# Designing a minibinder for a Paenibacillus lyase family enzyme

A tyrosine on one of the target's strands offers a binder a backbone to pair with, a ring to lean against and a hydroxyl for hydrogen bonding. It belongs to a catechol 2,3-dioxygenase-like lactoylglutathione lyase family enzyme from Paenibacillus.

Target sequence: MNQMGSAAIVTSYIYIPVSDANRSGAWYAKHLGFQWNPELGQNIELRTTTGVWMFMRTDYPLPSAEDTARRPVFGLQVSDIQALHQSLQEQGQQVSAITEDEGGSIFVLTDPDGNQIEIWGGWPNLR

Starting minibinder, 73 residues: MKRRYREYPFEFEITNPKGNSYLQVVNTLVDEDSDLTVEEVFELAAEQIKELMGSKVKVVLKDLYETRIVELN

Here is the predicted structure of the unmutated complex.
């Protein structure tokens, strides 16, 4: 009868270290289009455009430049990597150059706390 | 009232089709009473990551950190 709505839930999420959830929440919403509700007051909940939950943690160590430069905290496929890169660059955000090869276009975006995000433009042959 | 879940902190190695790899901890909640094996939970978590990053990323389990019980409303 009604079993699916109250049954086992499998929900996946990631944590990201931040210094200030309001600053980072606004930053992710503005630059990457994530859902974040500022009216909840120190809201730690972010939701990506594909529905994945991310929780900001102020009690985790922030990344150091030496460690974070080698490994992104997550990757994100976007529909127009060139437009996003240009917009971020024009807004003074920390972005690497776009690199391209048979696997597509990639650049690294660094958030205000040093977390690195790998931005990937998808398959060149299908675009 | 409160629902109890087991949280699985999986450390994945994720490789995009360009060949770049990185490590990411993905936390997955499952009802405490669930019959799912660790492997089954991992496979479900991996499918969610592929939805975020594209269906052709490769996901390999590198480690599982200590699980814990989480209570939510």
């Amino acid at each position: 009868m009604n079993q699916m709505g109250s049954a086992a839930i499998v929900t996946s999420y990631i944590y990201i270290p931040v210094s200030d959830a309001n600053r980072s929440g606004a930053w992710y919403a503005k630059h990457l289009g994530f859902q974040w509700n500022p009216e909840l007051g120190q809201n730690i909940e972010l939701r990506t455009t594909t529905g994945v939950w991310m929780f900001m943690r102020t009690d985790y160590p922030l990344p150091s430049a030496e460690d974070t430069a080698r490994r992104p905290v997550f990757g994100l496929q976007v529909s127009d990597i060139q437009a996003l890169h240009q917009s971020l660059q024009e807004q003074g955000q920390q972005v690497s150059a776009i690199t391209e090869d048979e696997g597509g276009s990639i650049f690294v975006l660094t958030d205000p706390d040093g977390n690195q995000i790998e931005i990937w433009g998808g398959w060149p042959n299908l675009r | 009232m409160k629902r109890r879940y087991r949280e699985y902190p999986f450390e994945f190695e994720i490789t995009n089709p360009k060949g770049n790899s990185y490590l990411q901890v993905v936390n997955t909640l499952v009802d405490e009473d669930s019959d799912l094996t660790v492997e089954e939970v991992f496979e479900l978590a991996a499918e969610q990551i592929k939805e975020l990053m594209g269906s052709k990323v490769k996901v390999v389990l590198k480690d599982l950190y200590e699980t814990r019980i989480v209570e939510l409303n």

All structures and binding outcomes here are computed estimates, and none has been measured.

In the starting model, the binder's second strand pairs with target Thr11 and with that tyrosine, Tyr13. Its helix lies against target Val10 and Ser12, and a loop reaches target Trp123. Each mutant is built from and compared with the best design so far, called the template.

## The first strand and the loops

E7G+N16D+K18D alters the binder's first strand and the following loop. Binder Glu7 hydrogen-bonds to target Tyr13 and Tyr15, Asn16 grazes target Ile106, and Lys18 rests on target Gly103. Would one expect this mutant to bind less well than the template?

Yes, it is expected to bind far less well, and the template stays. No reliable pose emerges. Glycine removes a hydrogen-bonding side chain and the aspartates may be repelled by target Asp101 and Glu118, but no single substitution can be blamed.

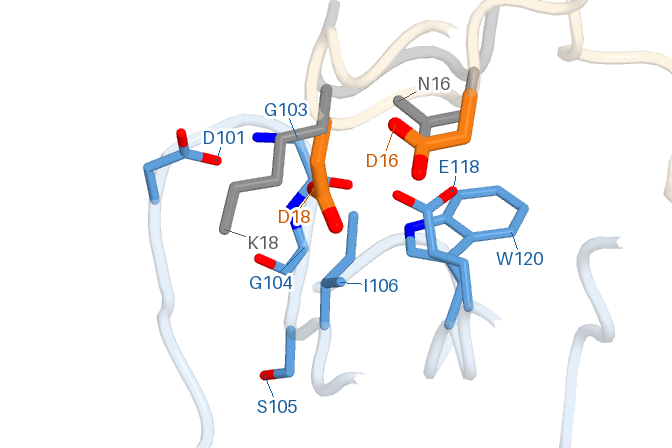
K18D and N16D laid onto the earlier pose near target Asp101, Ile106 and Glu118, with old side chains gray, new ones orange and target residues blue. These views use one predicted model apiece and draw its polar contacts as dashes; the discussion ignores those that don't recur across predictions.

R3A shortens a first-strand arginine that has no lasting contact with the target. For predicted binding, is this an upgrade or a downgrade?

Neither: it is a predicted sideways move and is not kept. Alanine makes no lasting contact either, so the position seems to contribute little.

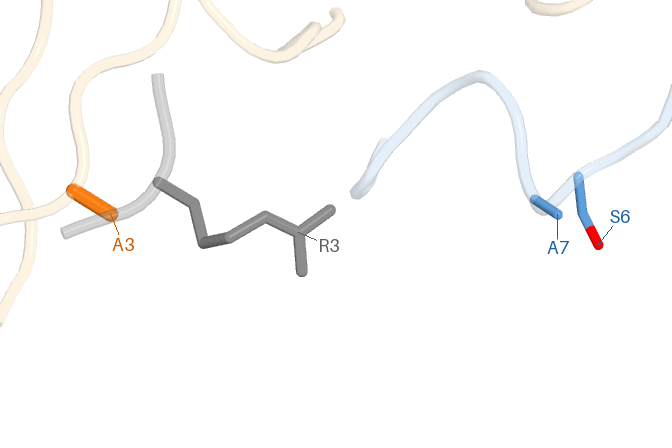
R3A with target Ser6 and Ala7.

K18M replaces the loop lysine that rests on target Gly103. In which direction does predicted affinity shift?

Upward, and this mutant becomes the template. Binder Met18 lies against target Thr99, Glu100, Asp101, Ile106 and Trp123, while binder Lys56 picks up target Asn125 and Leu126. Despite the nearby acids, this patch appears to suit a flexible, uncharged chain that can cover its nonpolar surfaces.

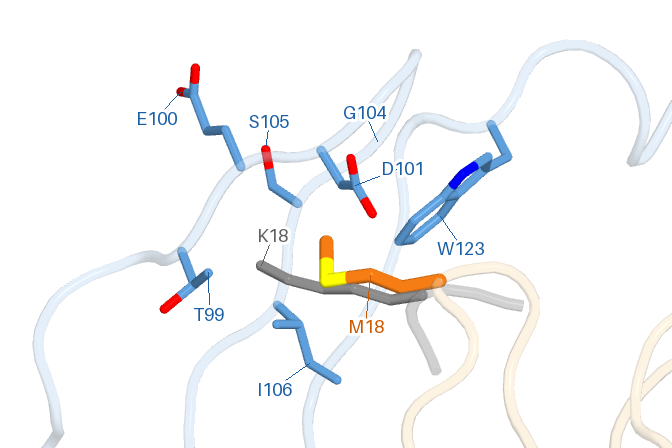
K18M with target Thr99, Glu100, Asp101, Ile106 and Trp123.

M18L+N20D+Q24P changes that methionine and two second-strand residues: Asn20, which brushes target Ile106 and Glu118, and Gln24, which sits against target Ile14 and Phe74. Is this expected to give the target a stronger partner?

No, a much weaker one is predicted, and it is dropped. There is no dependable pose to explain why. Proline may disrupt the strand, aspartate may repel target Glu118, and leucine may fit less well than methionine.

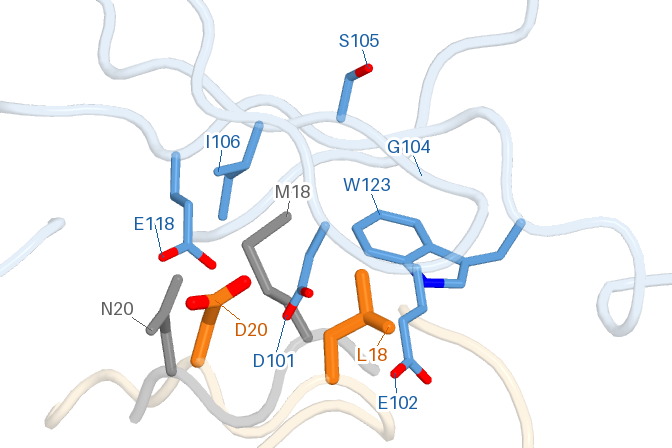
M18L and N20D laid onto the earlier pose near target Asp101, Ile106, Glu118 and Trp123.

V57I enlarges a binder loop residue that leans on target Trp120. Is this mutant predicted to bind less well than the template?

No, comparable binding is predicted, and valine stays. Isoleucine meets the same ring, as binder Asn16 now does, but binder Met18 loses target Thr99 and binder Lys56 loses target Asn125. The extra carbon seems to bring no net benefit.

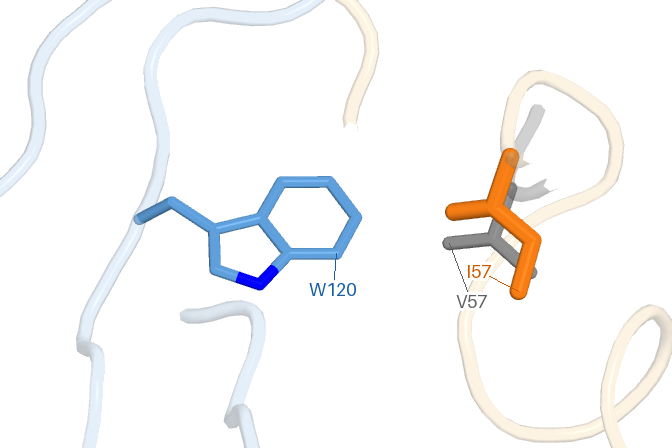
V57I with target Trp120.

N16H replaces the first-strand asparagine, which in this template hydrogen-bonds to target Glu118. Is the mutant an upgrade or a downgrade?

A predicted downgrade, so asparagine stays. Histidine rests on target Trp120 but gives up the hydrogen bond. Binder Met18 also loses target Thr99, and binder Lys56 loses target Asn125 and Leu126. The ring contact probably cannot repay these losses.

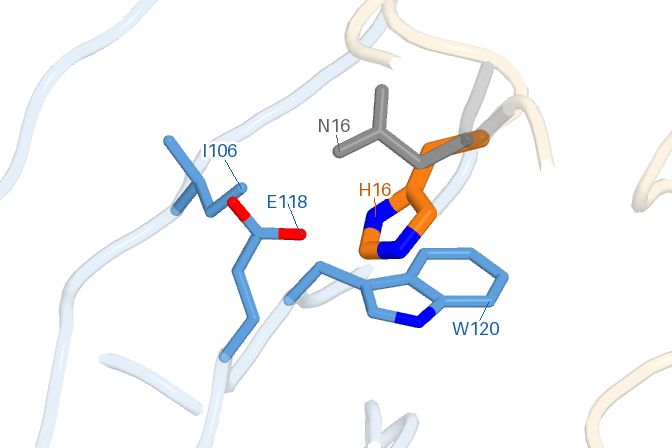
N16H with target Ile106, Glu118 and Trp120.

## The helix and sheet along the target's tyrosine strand

L44Y+A45Q+Q48L remodels the binder's helix. Its Leu44 touches target Val10, its Ala45 grazes target Ser12, and its Gln48 hydrogen-bonds to the backbone of both and to the serine's side chain. Which way does predicted affinity move?

Sharply downward, and the template stands. The mutant cannot be placed with confidence. Leucine cannot make glutamine's hydrogen bonds, and the other two substitutions may crowd the target strand, but their effects cannot be separated.

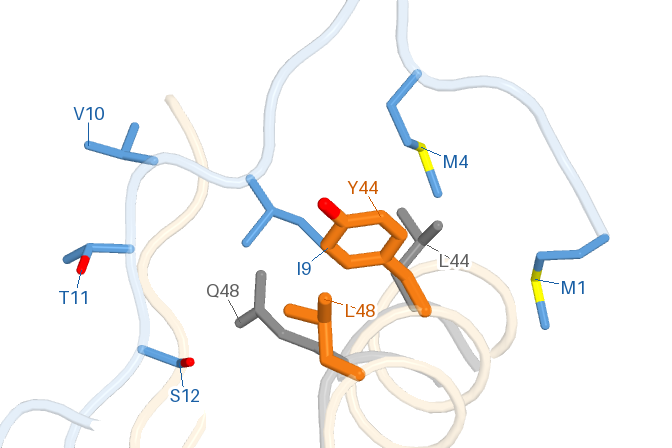
Q48L and L44Y with target Ile9, Val10, Thr11 and Ser12.

R68L removes a fourth-strand arginine that hydrogen-bonds to target Tyr15 and lies near the positive charge of target Arg57. Is the target expected to get a stronger partner?

No, an equivalent one is predicted, and arginine stays. Leucine makes no persistent contact. Losing a hydrogen bond and relieving a repulsion may roughly cancel.

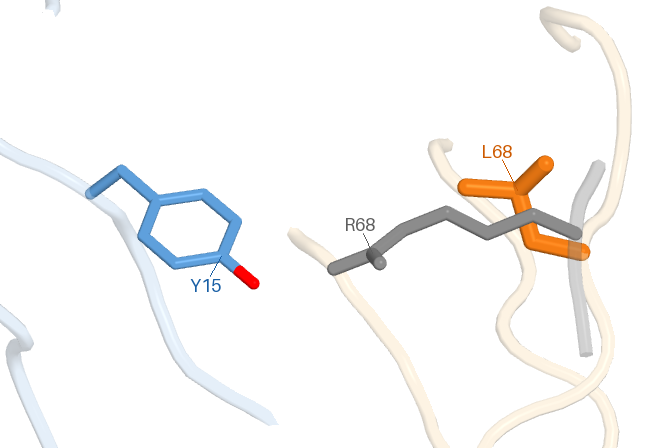
R68L with target Tyr15.

L29I alters a second-strand residue that pairs with the backbone of target Thr11 and leans on target Tyr13. Would one expect it to bind less well?

No, similar binding is expected, and leucine stays. Isoleucine keeps both interactions and also nestles against target Thr11, while binder Tyr22 loses target Phe74. The backbone pairing seems to tolerate either isomer.

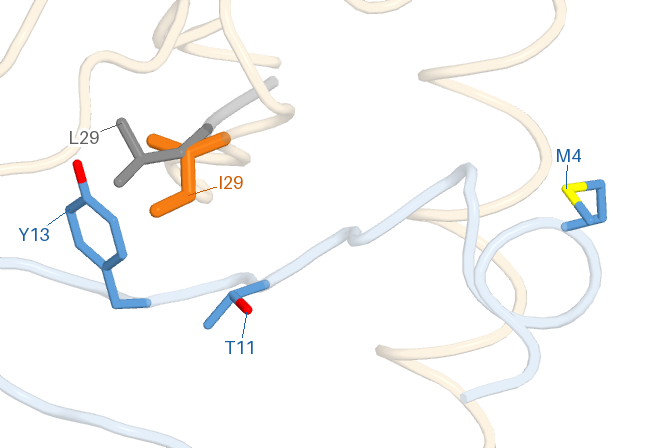
L29I with target Met4, Thr11 and Tyr13.

## Around the target's tryptophans

N16E puts an acid in place of the binder asparagine that hydrogen-bonds to target Glu118. Is that an upgrade or a downgrade?

A computed downgrade, which is discarded. No trustworthy pose is available, but repulsion between the glutamates is plausible. Together with the histidine result, this suggests that the position prefers a small, neutral hydrogen-bond donor.

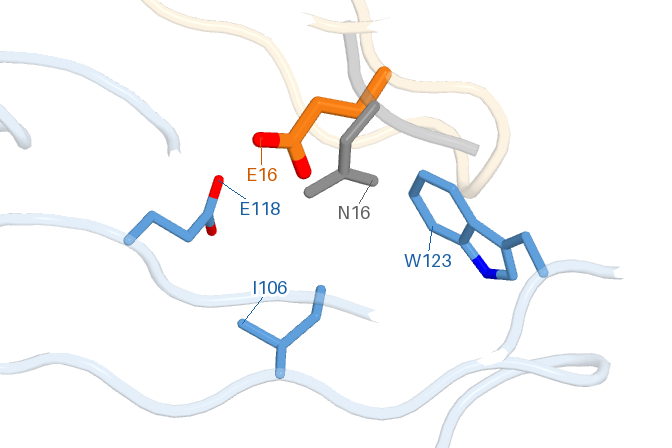
N16E with target Ile106, Glu118 and Trp123.

P17W replaces the loop proline that lies against target Trp120 and Trp123. In which direction is affinity predicted to go?

Downward, so proline stays. Tryptophan keeps both contacts, reaches target Gly103 and Gly104, and hydrogen-bonds to target Asp101. However, binder Met18 loses target Trp123 and binder Lys56 loses target Leu126. The large ring may displace its neighbor, or the loop may need proline's rigidity.

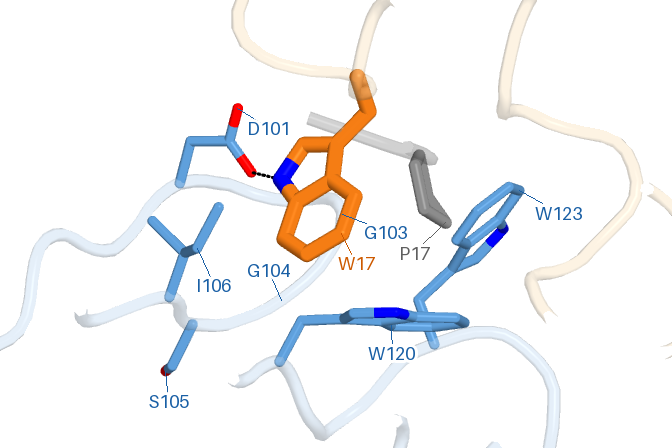
P17W with target Asp101, Gly103, Gly104, Trp120 and Trp123.

## Across the sheet and the end of the helix

L72F changes a fourth-strand leucine with no regular hold on the target. Is it predicted to make a stronger partner?

No, the modelled partner is equivalent and is not adopted. Phenylalanine reaches target Phe55, while binder Lys56 loses target Asn125. An aromatic contact so near the chain's end may be worth little.

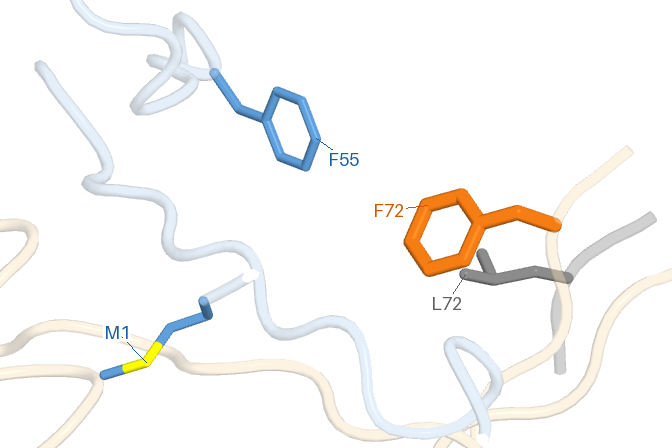
L72F with target Met1 and Phe55.

Q24I replaces the second-strand glutamine that sits against target Ile14 and Phe74. Is this mutant expected to bind less well than the template?

No, far better binding is predicted, and this becomes the template. Binder Ile24 only skims target Pro72, Val73 and Phe74, so its own contacts do not explain the gain. Elsewhere, binder Leu52 gains target Leu76 and a backbone hydrogen bond with target Gln77, and binder Asn16 meets target Trp120. Binder Glu7, Tyr22 and Lys56 lose their packing against target Tyr13, Phe74 and Leu126, respectively. Isoleucine favors strands and removes a polar group from greasy surroundings, which may help the whole binder settle.

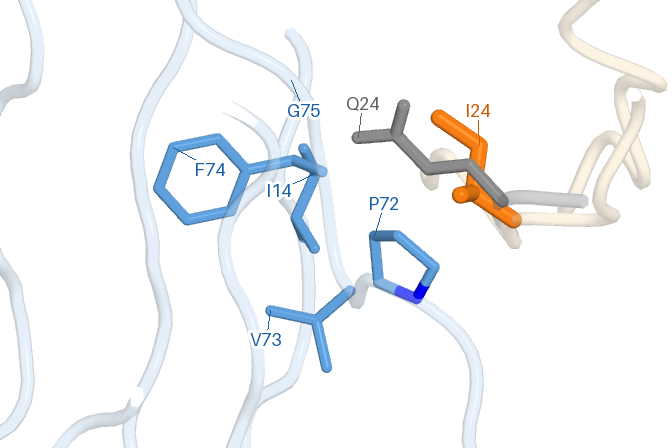
Q24I with target Ile14, Pro72, Val73 and Phe74.

V25I enlarges the next binder residue, which lightly brushes target Tyr13 and Ile14. Is this an upgrade or a downgrade?

Neither, by prediction, and valine stays. Isoleucine's contacts are just as faint. The backbone of binder Met53 gains a hydrogen bond to target Trp120, perhaps offset as binder Asn16, Pro17 and Val30 lose target Trp120, Trp123 and Val10, respectively.

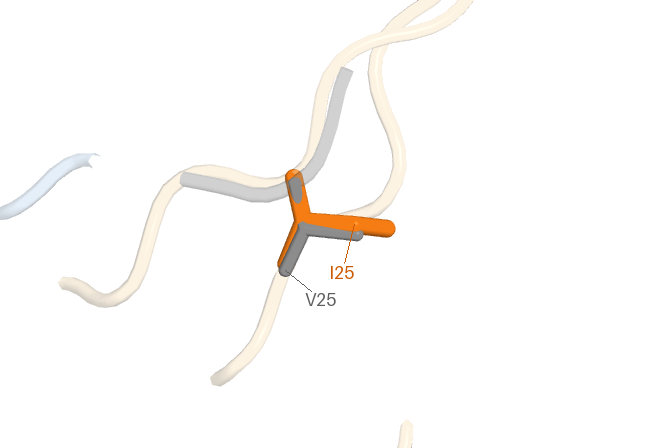
V25I, with no target residue near enough to draw.

V25I+E51Q+L52F combines that substitution with two in the helix. Binder Glu51 grazes target Thr49 and Thr50, while binder Leu52 touches target Leu46 and Leu76 and pairs with the backbone of target Gln77. Which way does predicted affinity shift?

In neither direction, and the template stands. Binder Phe52 fits among target Phe34, Thr48, Val52, Phe74 and Leu76, while binder Ile25 and Gln51 stay marginal. The bond to target Gln77 passes to binder Met53, binder Met18 gains target Ser105, and binder Val30 loses target Val10. The contacts do not explain why the fuller pocket brings no gain.

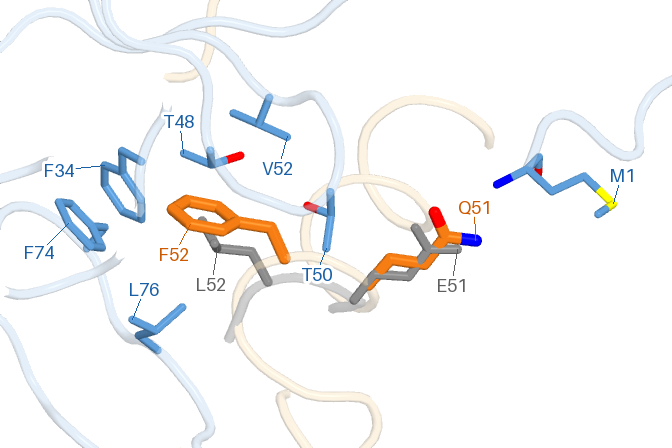
L52F and E51Q with target Phe34, Thr48, Thr50, Val52, Phe74 and Leu76.

E51Q+L52F+K56G makes the same helix substitutions and removes the side chain of binder Lys56, a loop residue that now has no stable target contact. Is this expected to give the target a stronger partner?

Yes, a stronger one is predicted, and it becomes the template. Binder Phe52 fills the same pocket, Gln51 grazes target Thr50, and Gly56 skims target Trp120 and Leu126. The backbone of binder Met53 bonds to target Gln77 and Trp120, while binder Asn16 and Val30 lose target Trp120 and Val10, respectively. Comparison with the previous mutant suggests that glycine helps, perhaps by letting the loop turn more easily, but it is never tried alone.

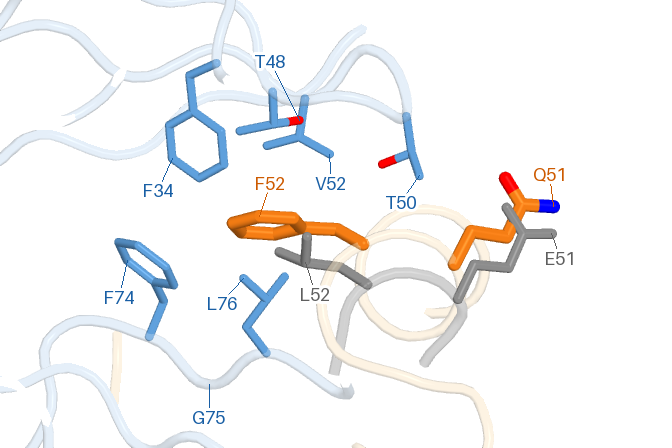
L52F and E51Q with target Phe34, Thr50, Val52, Phe74, Gly75 and Leu76.

N27Y changes a second-strand asparagine that pairs with the backbone of target Tyr13 and rests against that residue. Would one expect binding to weaken?

No, comparable binding is expected, and asparagine stays. Tyrosine keeps both interactions and adds target Tyr15, so the backbone probably matters more here than the side chain.

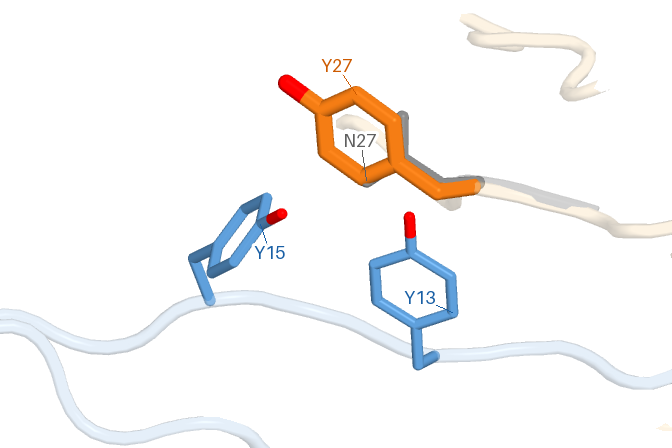
N27Y with target Tyr13 and Tyr15.

## The whole interface

The best design carries K18M+Q24I+E51Q+L52F+K56G. Its interface is modelled with confidence, and it is predicted to bind far better than the starting design.

Final sequence: MKRRYREYPFEFEITNPMGNSYLIVVNTLVDEDSDLTVEEVFELAAEQIKQFMGSGVKVVLKDLYETRIVELN

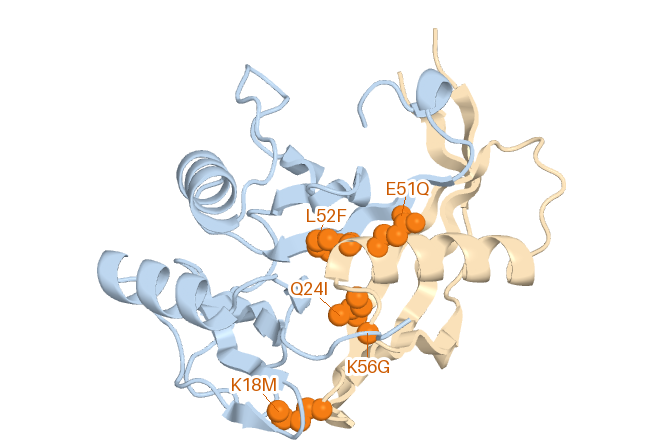
The final complex, with the target pale blue, the binder pale orange and side chains that differ from the start as orange spheres.

The predictions favor a binder strand that pairs with target Tyr13 and Thr11 through positions 27 and 29, where side chains have some latitude, and carries a nonpolar, strand-forming isoleucine at 24. The favored design also retains Glu7 and Gln48 for hydrogen bonds to that target strand, and Leu44 against target Val10, although these are only varied in groups.

Near the target's tryptophans, the predictions favor a small neutral donor at binder position 16, proline at 17 and a flexible nonpolar methionine at 18. Around the helix's end, they favor phenylalanine at 52 in the hydrophobic pocket when it comes with glutamine at 51 and glycine at 56.

They argue against an acid facing target Glu118 and bulky rings at binder positions 16 and 17. Less certainly, they disfavor proline in the second strand and loss of the helix's hydrogen bonds. Added aromatic contacts at binder positions 27 and 72 bring no predicted gain.